Client: The target is UPF0102 protein RBG1_1C00001G0953 from an unclassified Zixibacteria organism, and the binder is a nanobody, each numbered sequentially.

Target: MISKTKLGNKGEKLAADFLKNSGMQILDKNFRYGHKEIDIIAKDKDTIVFVEVRARKSTKFGSAEESVTSRKQKLLIEAANFFISKNQLDCEGFRFDVVAIDMKAGPKILHIKNAFTA

Starting nanobody: QVQLVESGGGLAKPGGSLRLSCVATGTINIILYMGWYRQAPGKDRELVAEILSSGNIDYADSVKGRFTISRDDAKNAVYLQMSDLKSEDTAVYYCNILMIYRGEGIDFSDSYWGQGTRVTVSS

Predicted complex (target, then binder):
């Protein structure tokens, strides 16, 4: 038994650790821009990676549920551009990833690179 | 192929101590997560303690202050030091390990479970 808030916090810790072990540098967590929040911002070589973390206790772990709606995509792109501008980053580009975590029977992680394009 | 070998279970008296060990063997990649779960008769399997490769640790409320989890990455091992054992700690204890694999465009993890080691606490 775990609340959605506790499940989300645990998922973000696991996702950050997963990304570090994948060779990425964590730049920021829970970055807020207006009413939007980017769960994790990381760097993969010369690419800035904006990561949406989705943690659940569900048997519906799959790619269809890992999709990001067009409306949310627009909001995330706005937040990403603000982050890059605010920090005056000179990067070759950026991308949006999803880290999906199923916790029903112990943790399982799926990292979907380029879940959508800007 | 990955296999988990658990040991250290057995019979203990209330207030006693046991140390569980779980060693992963085979083709071992980065182990992101190690955890101990338990299942008492008639109950669901529940998390007891977990430890991330970052060193982040979490315990079930029922075992805080009595149990200690640790990992030895050189040996691909996770341990559970159980102290001040109580009858409600009686259960089969399962080791769980999460390993990272890299794929084209998608990285993923595989979860591995031990066969379980029985802990019985009775007078």
């Amino acid at each position: 038994m775990i609340s959605k808030t506790k499940l989300g916090n645990k998922g973000e810790k696991l996702a950050a650790d997963f990304l570090k072990n994948s060779g990425m540098q964590i730049l920021d967590k829970n970055f807020r821009y207006g009413h939007k929040e980017i769960d994790i911002i990381a760097k993969d070589k010369d690419t800035i990676v904006f990561v949406e973390v989705r943690a659940r206790k569900s048997t519906k772990f799959g790619s269809a549920e890992e999709s990001v709606t067009s409306r949310k995509q627009k909001l995330l792109i706005e937040a990403a551009n603000f982050f890059i501008s605010k920090n005056q980053l000179d990067c070759e580009g950026f991308r949006f990833d999803v880290v999906a975590i199923d916790m029903k029977a112990g943790p399982k992680i799926l990292h979907i690179k380029n879940a959508f394009t800007a | 192929q990955v296999q988990l070998v658990e040991s250290g279970g057995g019979l203990a008296k209330p207030g006693g101590s046991l140390r569980l060990s779980c060693v992963a063997t085979g083709t071992i990649n980065i182990i992101l997560y190690m955890g101990w779960y338990r299942q008492a008769p008639g109950k669901d399997r529940e998390l007891v303690a977990e430890i991330l490769s970052s060193g982040n640790i979490d315990y079930a409320d029922s075992v805080k202050g009595r149990f200690t989890i640790s990992r030895d990455d050189a040996k691909n091992a996770v341990y559970l030091q159980m102290s001040d054992l109580k009858s409600e700690d009686t259960a089969v204890y399962y080791c769980n390990i999460l390993m990272i694999y890299r794929g084209e465009g998608i990285d993923f993890s595989d979860s591995y479970w031990g066969q379980g080691t029985r802990v019985t606490v009775s007078s």

How does the nanobody sit?

Consultant: Every structure and outcome here is predicted, and none is measured. CDR1 and CDR2 cover a target helix carrying K10, K13, L14, D17, F18 and N21. CDR3 runs alongside a target strand, forming backbone hydrogen bonds with I109, H111 and K113. The starting design is the initial parent sequence, against which variants are judged.

Client: What does E to R at position 104 do? This CDR3 glutamate has no steady target contact.

Consultant: Predicted affinity is essentially unchanged, so the parent sequence stays. Arginine finds no partner either, which probably makes the charge reversal unimportant.

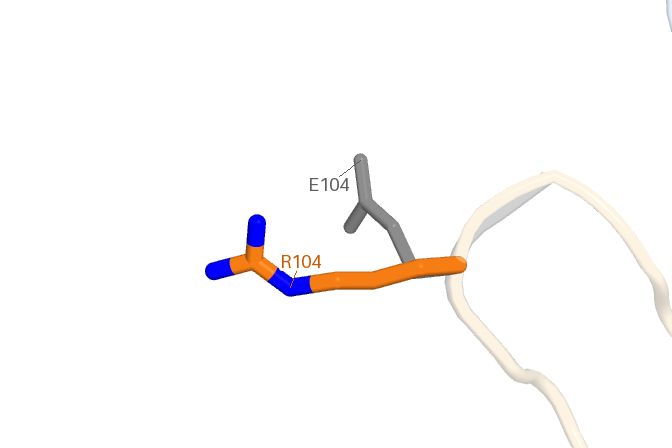
E to R at position 104, with no target residue near enough to draw; close-ups show old side chains gray, new ones orange and target residues blue. Dashes in these pictures mark polar contacts in a single prediction; the discussion ignores those that don't recur across predictions.

Client: And G to Y at position 105, where the backbone bonds to target K113?

Consultant: Predicted affinity rises, and this becomes the parent sequence. The backbone bond persists, and binder G103 and R102 gain hydrogen bonds to target K113 and N21, though a few helix contacts go. Tyrosine is less flexible than glycine and may steady the loop.

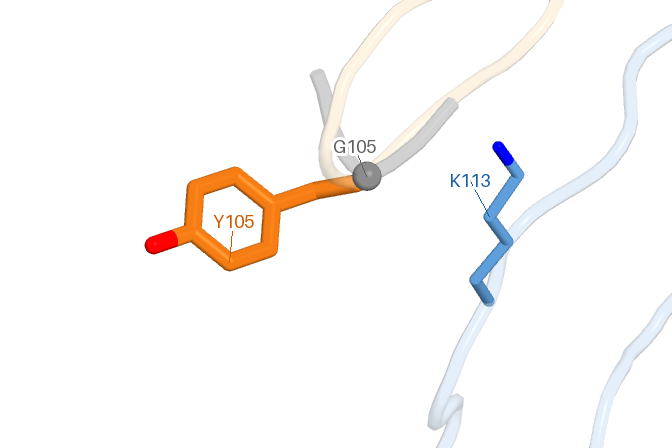
G to Y at position 105, with target K113.

Client: What about N to S at position 56, in CDR2? The asparagine grazes target K13.

Consultant: The predicted effect is neutral, and the substitution is not kept. Serine makes the same marginal contact.

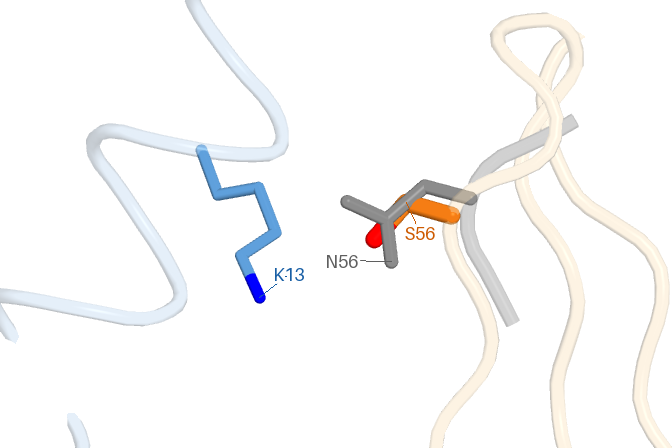
N to S at position 56, with target K13.

Client: Next is S to V at position 109. Serine lies against target I109, bonding to its backbone through both main chain and hydroxyl.

Consultant: This is expected to hurt badly, and no reliable pose emerges. Valine lacks the hydroxyl and is branched, so it may crowd the closely paired strands.

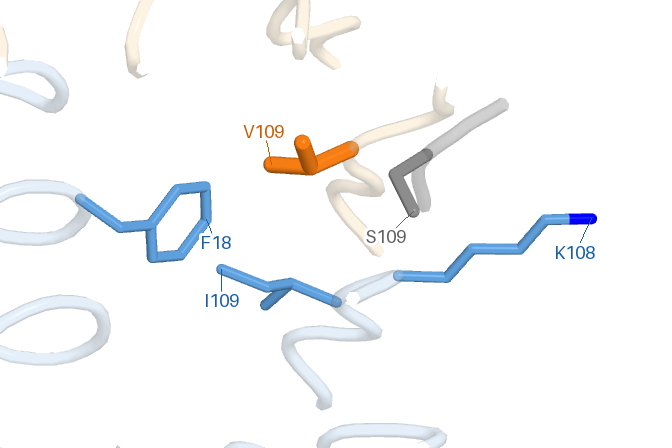
S to V at position 109, with target F18, K108 and I109.

Client: How about L to T at position 32? This CDR1 leucine rests on target L14, D17, F18 and N21.

Consultant: Predicted affinity holds about level, and the parent sequence stands. Threonine keeps only the N21 contact, but binder I30 and Y33 pick up target N21 and L14, perhaps compensating.

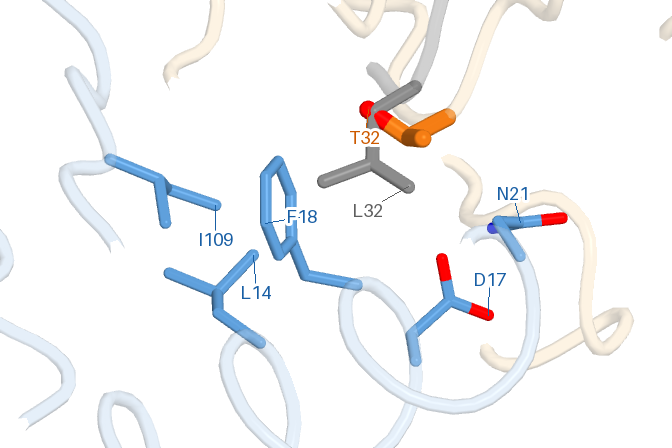
L to T at position 32, with target L14, D17, F18 and N21.

Client: Suppose we combine E to D at position 50, L to Y at 98 and S to F at 109. E50 forms a salt bridge with target K10, L98 touches target P107 and I109, and S109 pairs with the strand.

Consultant: Predicted affinity falls sharply, with no dependable placement. Two aromatic rings may overfill the space by the strand, and aspartate has less reach, but the effects cannot be separated.

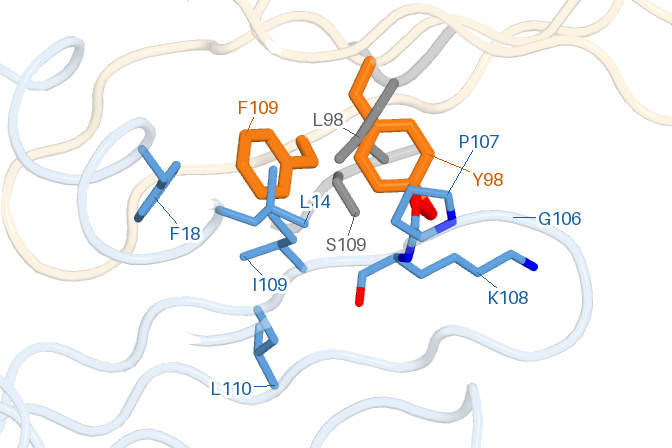
L to Y at position 98 and S to F at 109, with target F18, P107 and I109.

Client: What of E to W at position 50, I to L at 106 and S to F at 109? Binder I106 contacts target L110; the others hold K10 and I109.

Consultant: The predicted effect is strongly negative, and the pose is uncertain. Tryptophan cannot form the salt bridge, and bulk at 109 is again a suspect.

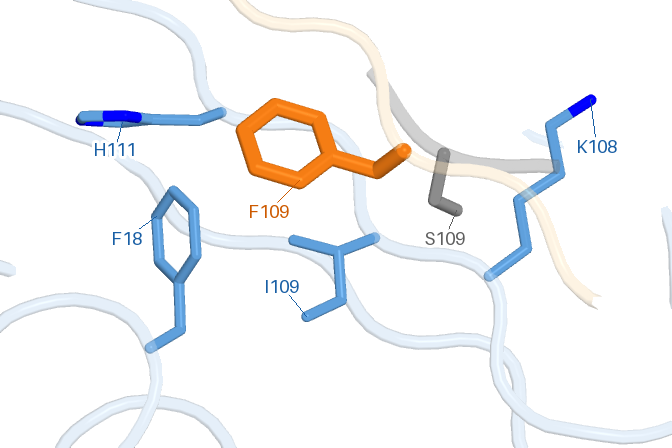
S to F at position 109, with target F18, I109 and H111.

Client: Consider Y to H at position 105, S to N at 109 and S to D at 111. The first two bond to the target strand, while S111 skims target A105, P107 and K108.

Consultant: Together they are expected to reduce affinity. Binder D111 meets target K108, but H105 only brushes target H111 and N109 has no steady contact. Losing backbone pairing at two positions is the likely cost.

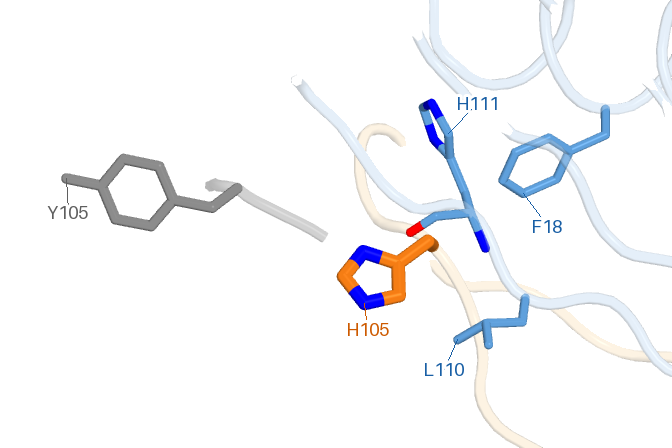
Y to H at position 105, with target F18, L110 and H111, the old binder laid onto the new pose.

Client: And Y to H at position 33, L to P at 52 and L to F at 98? These touch target P107, D17, and P107 with I109, respectively.

Consultant: Predicted affinity falls steeply, and the binder has no clear placement. Proline could distort CDR2, or the changed rings could fit poorly around target P107.

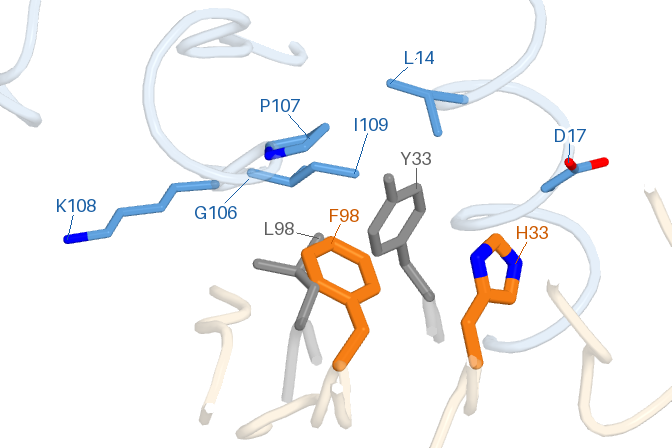
Y to H at position 33 and L to F at 98, with target L14, P107 and I109.

Client: What happens with S to V at position 111 alone, given serine's light contact around target P107?

Consultant: It is expected to hurt. Valine only skims target G106, P107 and K108, and hydrogen bonds to target N21 and H111 disappear elsewhere. A small polar residue may suit this turn better.

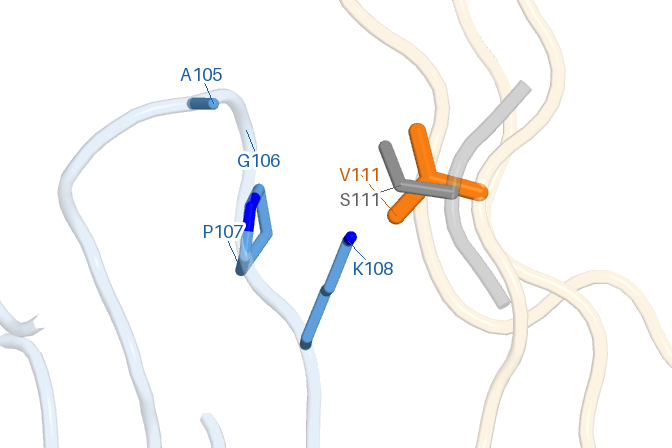
S to V at position 111, with target A105, G106, P107 and K108.

Client: Take S to K at position 53, I to W at 100 and S to Y at 109. Their present target partners are D17, F18 and I109.

Consultant: The predicted effect is heavily negative, without a trustworthy pose. All three add bulk at the interface, so crowding is plausible, though no single substitution can be blamed.

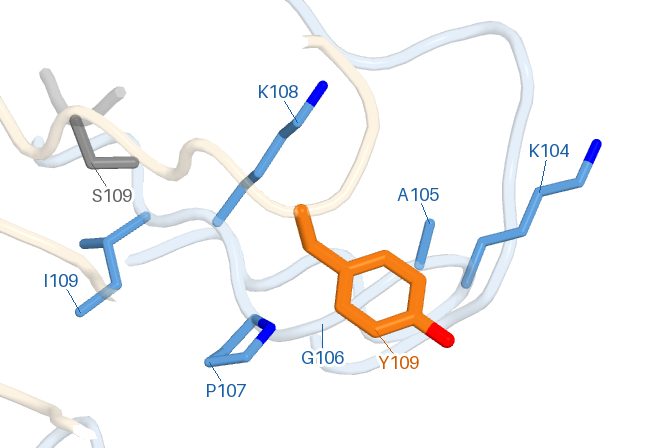
S to Y at position 109, with target P107, K108 and I109, the variant laid onto the earlier pose.

Client: How do Y to F at position 33, S to G at 54 and S to D at 111 fare? Y33 and S111 lie by target P107, and S54 bonds to target D17.

Consultant: They are expected to reduce affinity greatly, and no convincing complex forms. Each removes a hydroxyl, including one bonded to D17, but the cause remains unresolved.

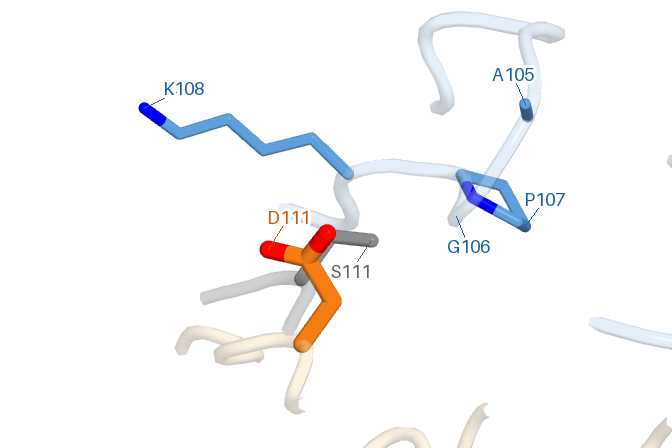
S to D at position 111, with target A105, G106, P107 and K108.

Client: What about S to G at position 53, which also hydrogen bonds to target D17?

Consultant: Predicted affinity hardly moves, so the parent sequence remains. Glycine makes no steady contact, suggesting this bond is dispensable while binder S54 is present.

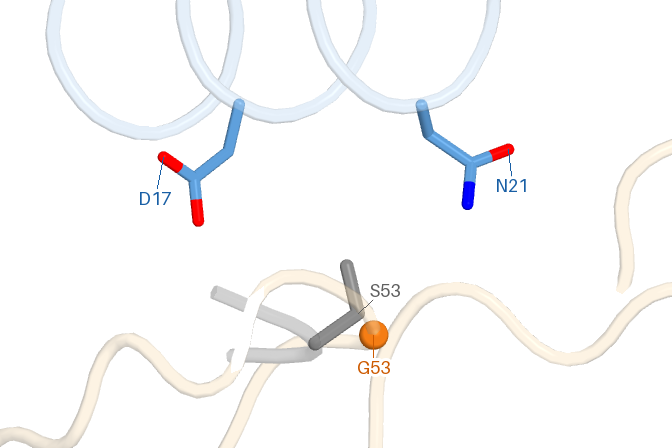
S to G at position 53, with target D17 and N21.

Client: Now M to D at position 99, Y to R at 101 and D to S at 107. The first two have no steady contact. D107 touches target F18, bonds to H111 and forms a salt bridge with K113.

Consultant: This set is expected to enhance affinity and becomes the parent sequence. S107 keeps the F18 contact and the backbone bond to H111 but loses the salt bridge, while D99 and R101 stay off the target. The contacts do not explain the gain.

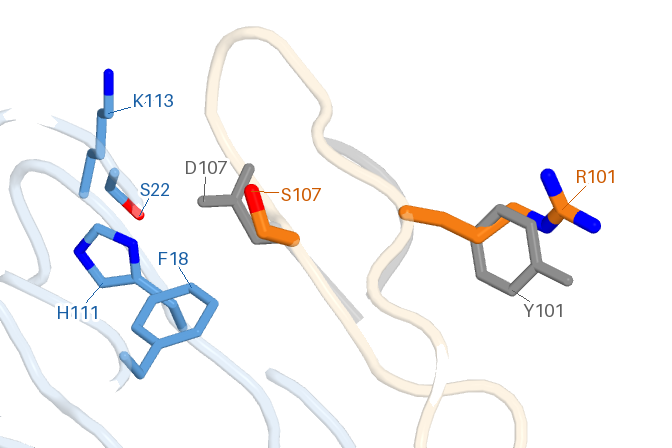
Y to R at position 101 and D to S at 107, with target F18, S22, H111 and K113.

Client: What if we make D to M at position 99, Y to G at 105 and S to D at 107? D99 has no steady contact, while Y105 and S107 pair with target K113 and H111.

Consultant: Predicted affinity falls. D107 keeps the pairing without regaining its salt bridge, and G105 merely grazes target K113. That fits tyrosine steadying the loop, although the other reversions may contribute.

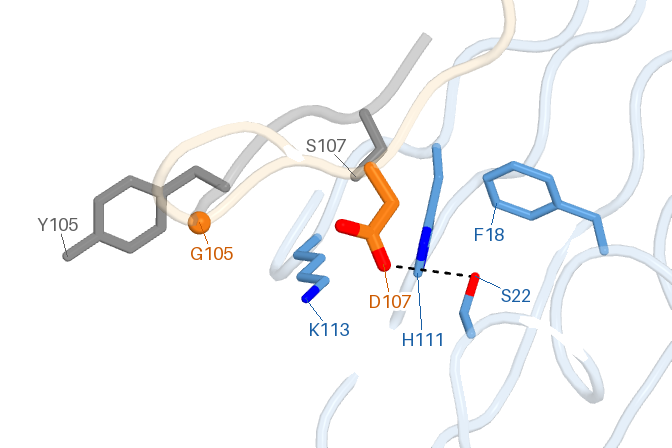
Y to G at position 105 and S to D at 107, with target F18, H111 and K113.

Client: And N to S at position 56 in this parent sequence, where asparagine still grazes target K13?

Consultant: Here it is expected to help, and it is carried forward. Serine's own contact remains faint, while binder L98 regains target I109 and framework W113 reaches target A105. The same substitution was neutral earlier, so the benefit may be indirect and depend on context.

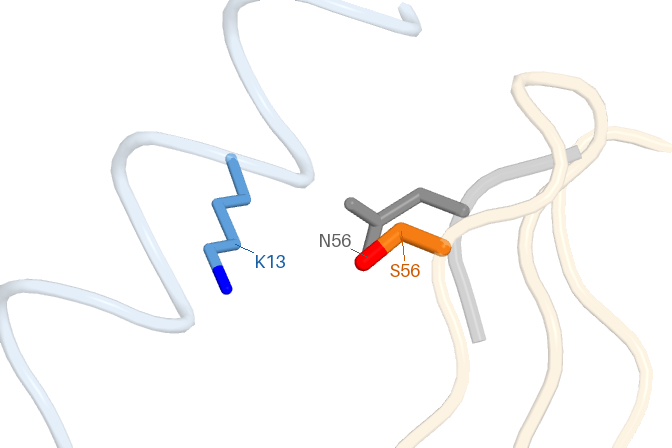
N to S at position 56, with target K13.

Client: What about L to V at position 98, F to L at 108 and S to K at 111? L98 touches target P107 and I109, F108 touches target F61, K108 and L110, and S111 now bonds to the backbone of P107.

Consultant: The predicted effect is sharply negative. V98 keeps only P107, L108 keeps only L110, and K111 bonds to target A105 and G106 instead. Reduced hydrophobic contact and a shifted strand end could both matter.

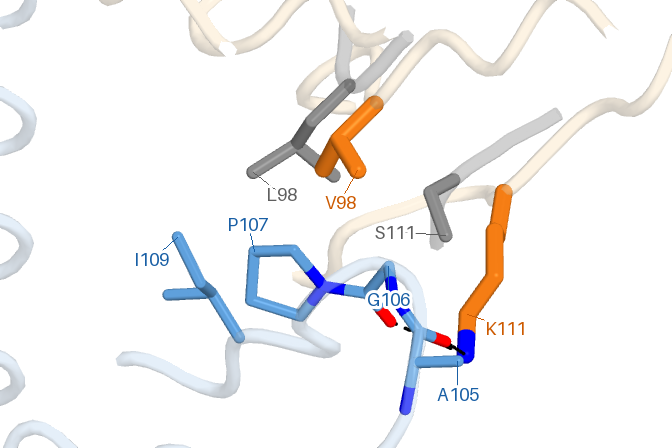
L to V at position 98 and S to K at 111, with target A105, G106, P107 and I109.

Client: And Y to L at position 33, whose ring rests against target P107?

Consultant: Predicted affinity falls a long way. Leucine only skims target L14 and P107, and binder L32 loses target N21. Aromatic rings pack well against proline, which leucine probably cannot match here.

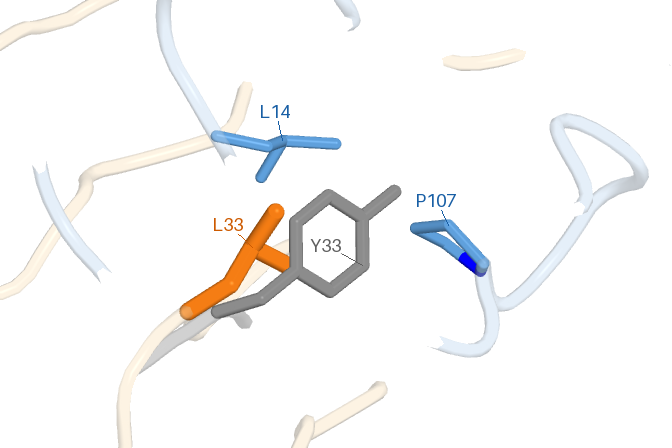
Y to L at position 33, with target L14 and P107.

Client: Which design comes out best?

Consultant: The one carrying S56, D99, R101, Y105 and S107. Its predicted affinity is far above the start's, with moderate confidence in the modelled interface.

Its sequence is: QVQLVESGGGLAKPGGSLRLSCVATGTINIILYMGWYRQAPGKDRELVAEILSSGSIDYADSVKGRFTISRDDAKNAVYLQMSDLKSEDTAVYYCNILDIRRGEYISFSDSYWGQGTRVTVSS

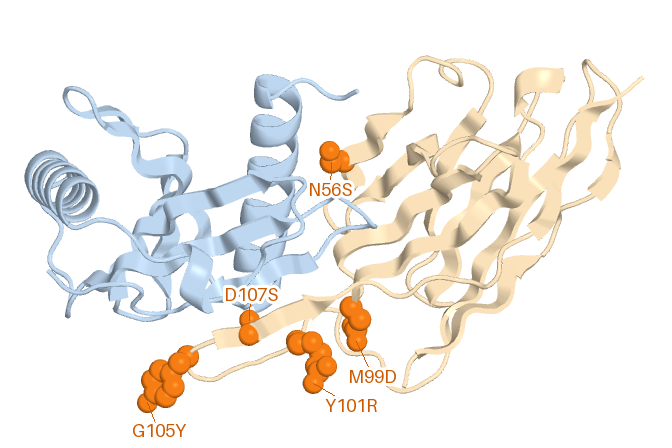
The final complex, with the target pale blue, the binder pale orange and side chains that differ from the start as orange spheres.

Client: So what does this target want from a binder?

Consultant: The predictions favor a CDR3 whose positions 105, 107, 109 and 111 pair with the backbone of target K113, H111, I109 and P107. They prefer tyrosine over glycine at 105 and small serines at 109 and 111. Every variant replacing either serine fares worse, though only the valines are tested alone.

They also favor tyrosine at 33 against target P107. The best design keeps hydrophobic L98, I100 and F108 against target I109, F18 and F61, and acidic E50 and D58 beside target K10, but their individual contributions are untested. Positions 32, 53 and 104 tolerate the single substitutions tried. What the predictions disfavor is added bulk along the paired strand and loss of the aromatic ring at 33.